Biochemist: The target is an RsbRD N-terminal domain-containing protein from Comamonadaceae: MRLADFLDRYRDAIVDEAAEFAKSLPSLKNATDETLRDHFAQCLEAIATDIRAPQSRTQSIEKSQGKAPRGPATTAAEEHGVARANSGLTTSQLVSEYRALRASVLRLWLDHHADSGHIVDDITRFNEAVDQALAESIVRFEEQVDSWRHIFLGVVGHDLRTRRSMPWR

The starting minibinder is: SSKKAKKVKKMAIKLLRLVRKKLPEDEFTDNMKDLIKEVKKLMKKLDDTDDDDDDEQDKISEKALDVAQRLFMVFMNKMMQ

Computed backbone of the complex, before any changes:
């Protein structure tokens, strides 16, 4: 079975493992199943679509570096980054989720489902897509953290007595 | 003593008061409880650090600011639910 087909057919099993890993993170302990799963199903769907598409050597390099061109639409990996920032994860915890996802997919696929004729090509394409997804997720995670930092400093710097006399007029 | 440490401690106290005022303690998530504990631990560590050791005070203050920001994010997300 090609890896893209595996991602589609076994998506729920893969997301179950990703959710179990997320549950082990201190910031997500006792979170709801919806929160634990977040956008992982959509991430896997996007990755499956990506690795089926023809790819140039330039595109391969760009994805490995997390520099693939972004379209106008928000990706599932970007949405996951925002959601985990809002849940108070650290960057290390977010990175660990992608490491765990990669490990689960490759282990489950190689153990019982891999097509021997395409193993190297499929692993290569999958790793590039995960590296790109991780980069997208981190950028949006850090943007969201920075946005909340500005709000936090504004709220606490102005004190809880936020009403002011009219400034100059 | 460090100016950063003094500012961060004041901000942390204001944040903890805001959270307690706006959210009943039985509605705190486990993540919020852990973040509150860590903020308090870092404030105590800051109090226990020599007034002359500005580098250590700044280091603790950066960590405390990070944890306080994460507590604020989780608190605001909870309040918007």
């Amino acid at each position: 079975m090609r890896l893209a087909d595996f991602l589609d057919r076994y998506r729920d099993a893969i997301v179950d493992e990703a959710a179990e890993f997320a549950k082990s993170l201190p910031s997500l302990k006792n979170a709801t199943d919806e929160t634990l799963r977040d956008h992982f199903a959509q991430c896997l769907e996007a990755i499956a679509t990506d690795i089926r598409a023809p790819q140039s050597r330039t595109q391969s390099i760009e994805k490995s570096q997390g520099k693939a061109p972004r379209g106008p639409a928000t990706t599932a990996a970007e949405e996951h980054g925002v959601a985990r920032a809002n849940s108070g994860l650290t960057t290390s915890q977010l990175v660990s989720e992608y490491r765990a996802l990669r490990a689960s997919v490759l282990r489950l696929w190689l153990d019982h489902h891999a097509d021997s004729g395409h193993i190297v090509d499929d692993i290569t394409r999958f790793n590039e897509a995960v590296d790109q997804a991780l980069a997208e997720s981190i950028v949006r995670f850090e943007e969201q953290v920075d946005s909340w930092r500005h709000i936090f400093l504004g709220v606490v710097g102005h004190d809880l007595r936020t009403r002011r006399s009219m400034p100059w007029r | 003593s460090s100016k950063k440490a003094k500012k961060v401690k004041k901000m942390a106290i204001k944040l903890l008061r805001l959270v307690r005022k706006k959210l009943p303690e039985d509605e705190f998530t486990d993540n919020m409880k852990d973040l509150i504990k860590e903020v308090k631990k870092l404030m105590k560590k800051l109090d226990d650090t020599d007034d002359d050791d500005d580098d250590e005070q700044d280091k603790i203050s950066e960590k405390a600011l990070d944890v306080a920001q994460r507590l604020f994010m989780v608190f605001m997300n909870k309040m918007m639910q």

Structural biologist: Every structure and binding effect here is computed, not measured.

Biochemist: The first trial changes binder Leu18 to Met, Asp30 to Asn and Asn31 to Asp. Does that undermine the starting design?

Structural biologist: Yes, severely, by prediction, leaving no reliable pose. Leu18 has no steady contact, but in helix 2, Asp30 hydrogen-bonds to target Asn30, and Asn31 to the backbone of target Ser27 and Ser87. Aspartate cannot donate hydrogen bonds as asparagine does, which may matter, though no mutation is isolated.

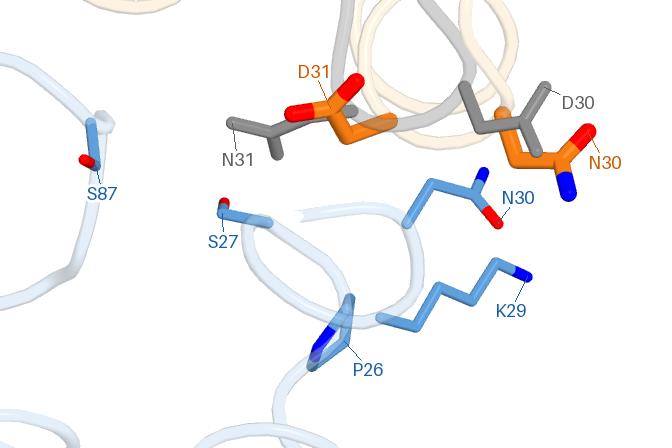
Asn31 to Asp and Asp30 to Asn near target Ser27, Asn30 and Ser87, with old side chains gray, new ones orange and target residues blue. Dashes in these pictures mark polar contacts in a single prediction; the description keeps to bonds found in a majority of the models.

Biochemist: I'm considering ordering binder Met73 to Glu. Does it bind better or worse?

Structural biologist: Far worse, the prediction says. Met73, in helix 3, nestles against target Ala85, Val145 and Trp148. Glutamate yields no dependable complex, probably because burying a charge in that hydrophobic patch is costly.

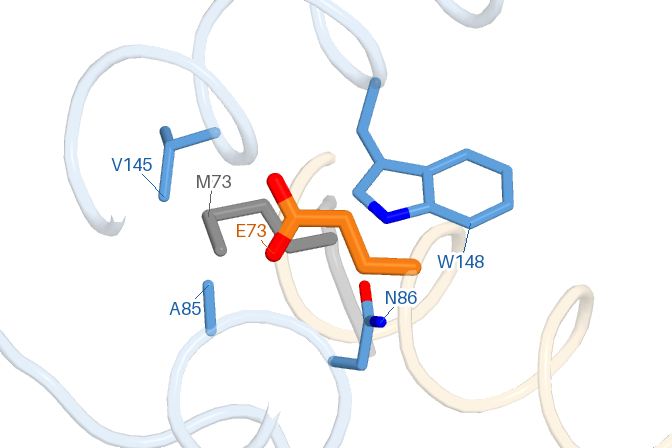
Met73 to Glu beside target Ala85, Val145 and Trp148.

Biochemist: Would binder Leu18 to Glu, Asp30 to Glu and Phe72 to Leu strengthen the grip?

Structural biologist: No, the predicted grip is much weaker, and the binder's placement becomes uncertain. Phe72, in helix 3, lies against target Trp148, Ile151, Phe152 and Val155. Leucine may fill that space poorly, but either glutamate could also contribute.

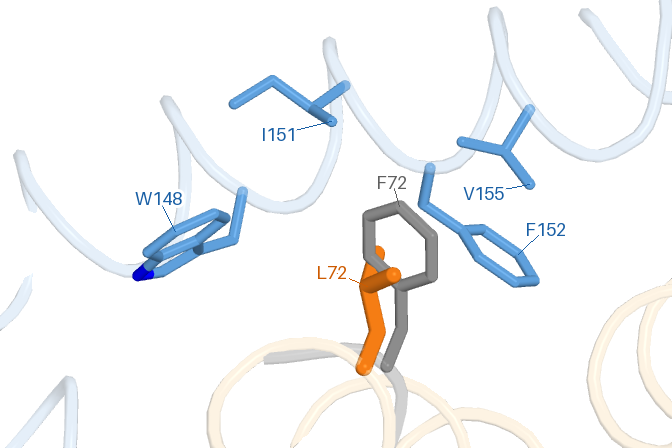
Phe72 to Leu among target Trp148, Ile151, Phe152 and Val155.

Biochemist: Tell me what binder Arg70 to Ile does to the interaction.

Structural biologist: It loosens the modelled interaction. Arg70 hydrogen-bonds to the backbone of target Gly88 and rests on Thr90, whereas isoleucine only grazes Gly88. Binder Asn31 also loses its backbone bonds, suggesting that arginine helps seat the binder against these loops.

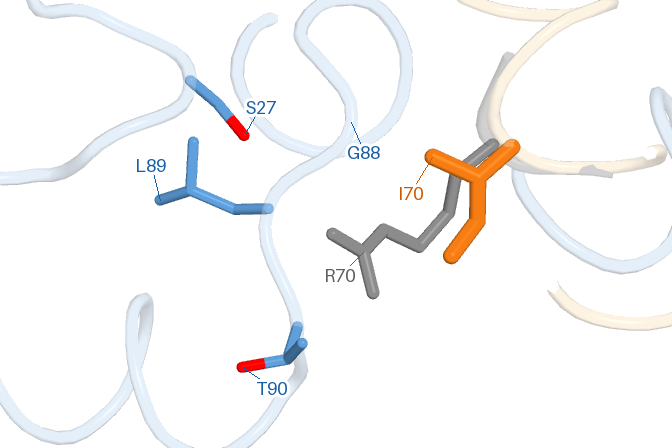
Arg70 to Ile near target Gly88 and Thr90.

Biochemist: Is complex formation favoured or disfavoured by binder Lys14 to Arg?

Structural biologist: Favoured, in the prediction, so this becomes the working design. Lys14, in helix 1, touches target Val156 and forms a salt bridge with Asp159. Arginine instead lies against Leu160; its longer reach may help while keeping a positive charge nearby.

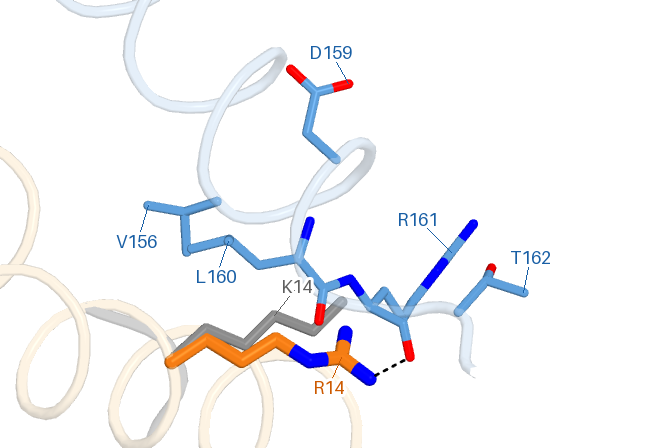
Lys14 to Arg beside target Val156, Asp159 and Leu160.

Biochemist: Do binder Asn31 to Leu, Gln69 to Glu and Phe72 to Arg undermine the working design?

Structural biologist: Yes, predicted binding falls sharply, with no trustworthy pose. Leucine cannot make Asn31's hydrogen bonds, glutamate alters Gln69's bonding partnership with target Val145 and Arg149, and arginine brings charge into Phe72's hydrophobic site. Any could be responsible.

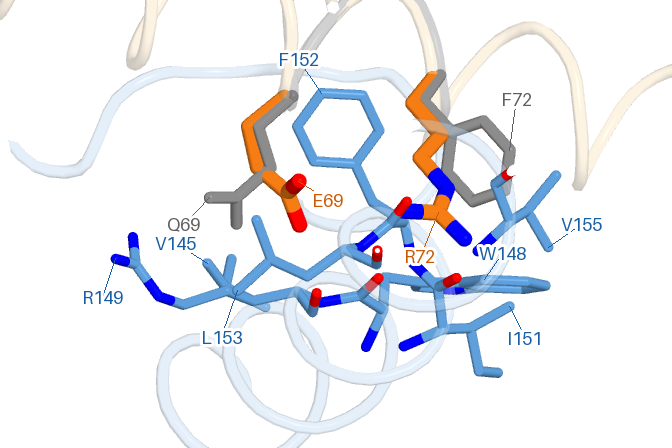
Phe72 to Arg and Gln69 to Glu, overlaid on the earlier design's pose, near target Trp148, Arg149 and Phe152.

Biochemist: If I order binder Val74 to Gln, should I expect better or worse binding?

Structural biologist: Expect much worse. Val74, in helix 3, only brushes target Asn86, Ser87 and Gly88, yet glutamine leaves no convincing complex. Such light contacts hardly explain that; perhaps a longer, polar side chain fits badly here.

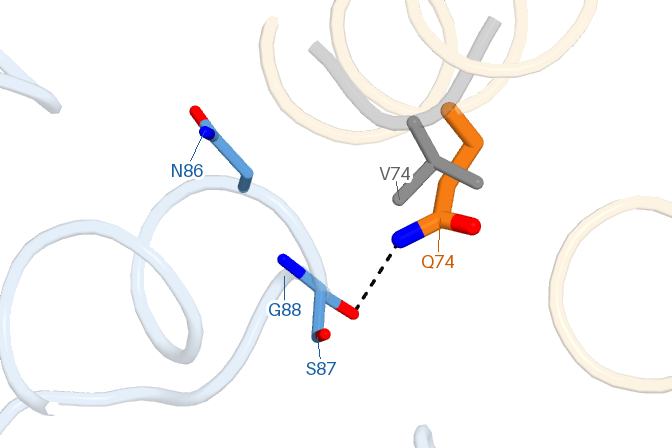
Val74 to Gln beside target Asn86, Ser87 and Gly88.

Biochemist: Would binder Asp30 to Ser strengthen the grip?

Structural biologist: No, predicted binding stays roughly level, and Asp30 remains. Serine gives up the contact with target Lys29 but still hydrogen-bonds to Asn30, so the negative charge seems dispensable.

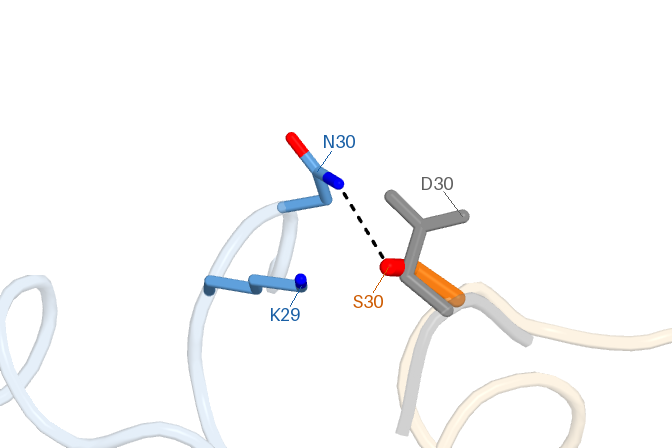
Asp30 to Ser near target Lys29 and Asn30.

Biochemist: What does binder Ala68 to Gln do to the interaction?

Structural biologist: It tightens the computed interaction and joins Arg14 in the working design. From helix 3, alanine scarcely reaches target Phe152. Glutamine lies against the ring, probably covering surface that a methyl group cannot.

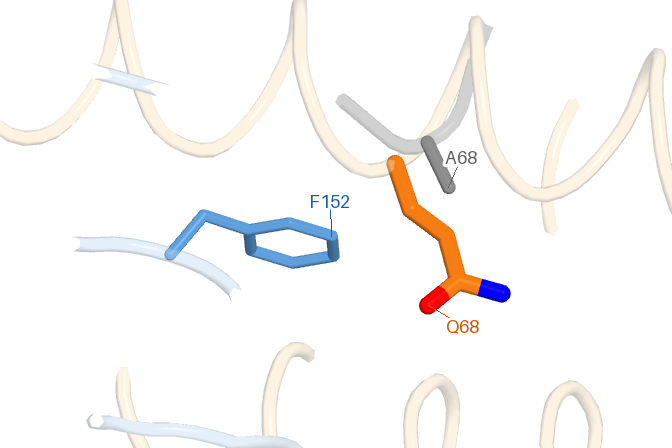
Ala68 to Gln beside target Phe152.

Biochemist: Does binder Phe72 to Tyr favour or disfavour the complex?

Structural biologist: It disfavours it in the model. Tyrosine keeps the same target neighbours, Trp148, Ile151, Phe152 and Val155, so its hydroxyl may be unwelcome among them. Binder Arg14 also loses a hydrogen bond that the working design makes to the backbone of target His158.

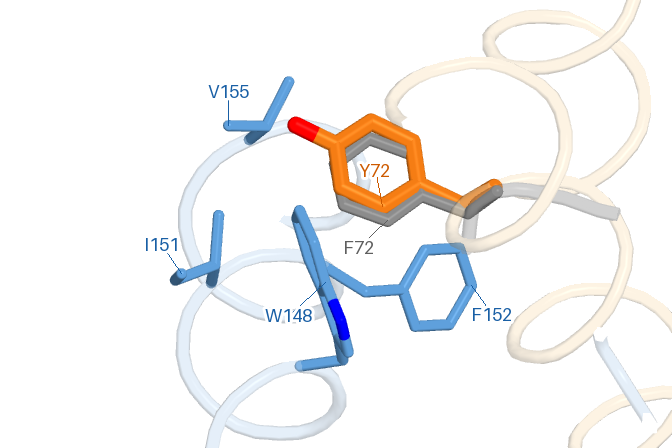
Phe72 to Tyr among target Trp148, Ile151, Phe152 and Val155.

Biochemist: Does combining binder Phe72 to Tyr, Met76 to Arg and Asn77 to Gln undermine the working design?

Structural biologist: Yes, predicted binding declines. Gln77 adds a hydrogen bond to target Asn86, while Tyr72 and Arg76 keep their predecessors' partners. Arg14's bond to His158 disappears again. Tyrosine's penalty may simply persist, though the effects cannot be separated.

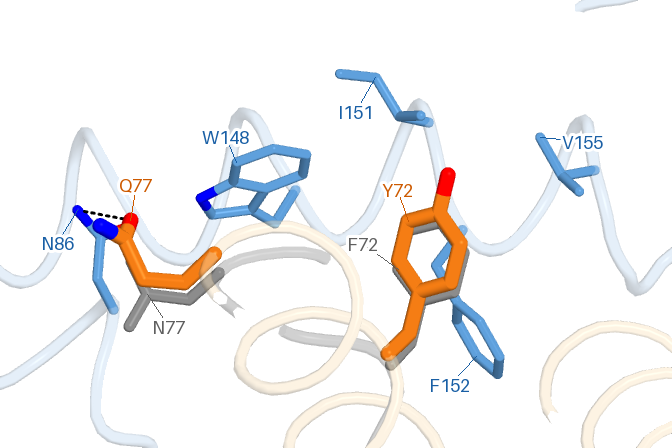
Phe72 to Tyr and Asn77 to Gln near target Asn86, Trp148 and Phe152.

Biochemist: Suppose I order binder Met76 to Arg alone. Better or worse?

Structural biologist: Worse, as predicted, so the working design stands. Both side chains, late in helix 3, lean on target Trp148. Arg14 again loses its His158 bond, but the local contacts offer no clear explanation.

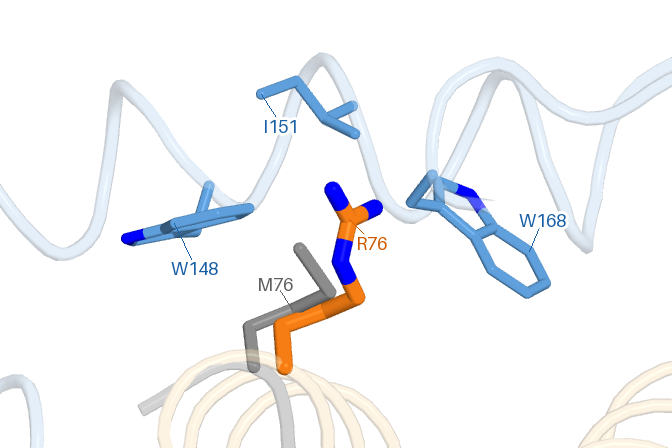
Met76 to Arg beside target Trp148 and Ile151.

Biochemist: Would binder Lys3 to Gln, Gln69 to Val and Met76 to Arg strengthen the grip?

Structural biologist: Yes, the predicted grip is far stronger, and all three enter the working design. Position 3 has no steady contact either way, and Arg76 stays on target Trp148. Val69 gives up glutamine's hydrogen bond to the Val145 backbone but still sits against Arg149 and Phe152. Binder Met11, Leu15 and Met73 gain contacts with target Leu153, Phe152 and Gln144, respectively.

Since Arg76 alone hurts, I suspect compact, hydrophobic valine lets the helices settle closer, but it is never tested separately. Arg14's His158 bond vanishes here too, so losing it is unlikely to explain the earlier declines by itself.

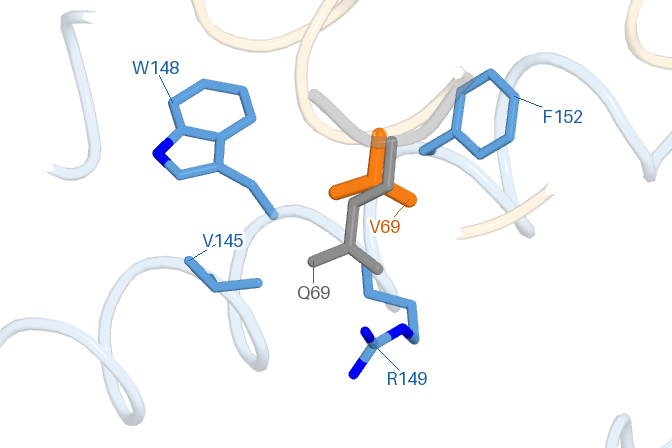
Gln69 to Val near target Val145, Arg149 and Phe152.

Biochemist: Say what binder Arg70 to Tyr, Val74 to Glu and Arg76 to Tyr do to the interaction.

Structural biologist: They greatly loosen the modelled interaction. Tyr70 trades the backbone bond to target Gly88 for one to Leu89, Glu74 loses valine's contact with Ser87, and Tyr76 stays on Trp148. Binder Asp30 and Asn31 lose their bonds to target Asn30 and Ser27. That echoes the earlier trouble at positions 70 and 74, without singling out either.

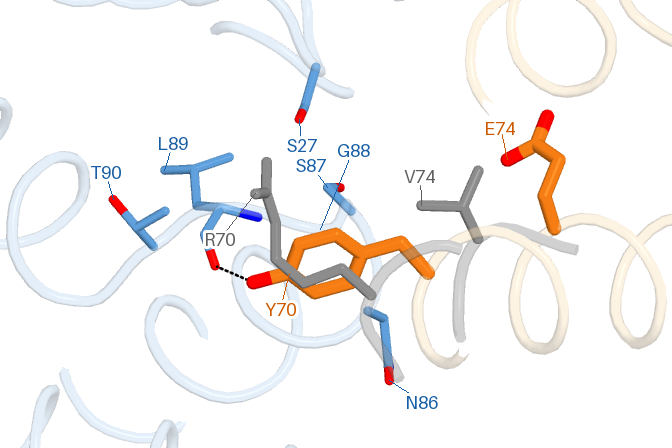
Arg70 to Tyr and Val74 to Glu beside target Ser87, Gly88 and Leu89.

Biochemist: Is complex formation favoured or disfavoured by binder Lys4 to Ser?

Structural biologist: Neither; the prediction is about the same, and Lys4 stays. Serine loses this helix 1 residue's contact with target Trp168, which apparently contributes little.

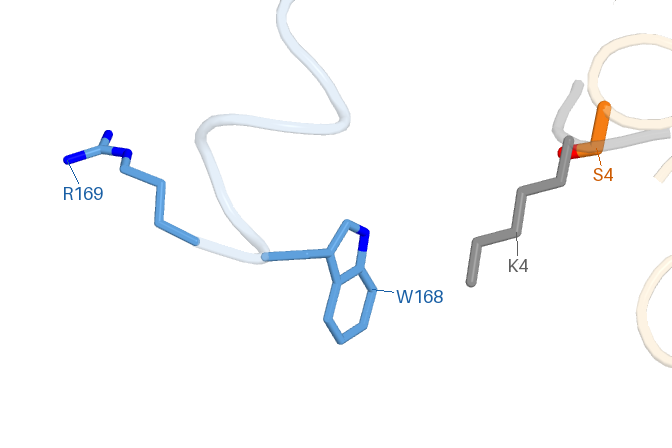
Lys4 to Ser near target Trp168.

Biochemist: Which design comes out best overall?

Structural biologist: The one carrying Gln3, Arg14, Gln68, Val69 and Arg76, predicted to bind far better than the start: SSQKAKKVKKMAIRLLRLVRKKLPEDEFTDNMKDLIKEVKKLMKKLDDTDDDDDDEQDKISEKALDVQVRLFMVFRNKMMQ

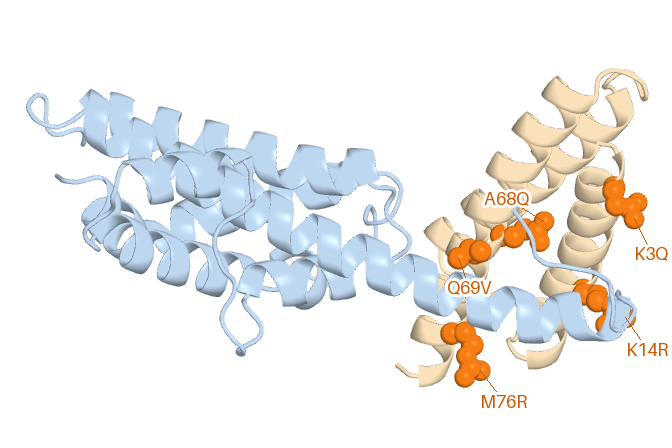
The final complex, with the target pale blue, the binder pale orange and side chains that differ from the start as orange spheres.

Biochemist: So what does this target want from a binder?

Structural biologist: The predictions favour hydrophobic coverage of the target helix bearing Trp148, Phe152 and Val156, supplied by binder Met11, Leu15, Val69, Phe72 and Met73, with Gln68 also reaching Phe152. Around that core, they favour binder Arg14, which in the final model touches target Leu160 and forms a salt bridge with Asp159. Binder Asn31 and Arg70 donate hydrogen bonds to the target's loop backbones, and compact Val74 fits beside Ser87.

Binder positions 4 and 30 tolerate serine, while Arg76's value appears to depend on its companions. The predictions argue against a negative charge at 73, a hydroxyl on the ring at 72, longer polar side chains at 74, and giving up Arg70's hydrogen bond to Gly88.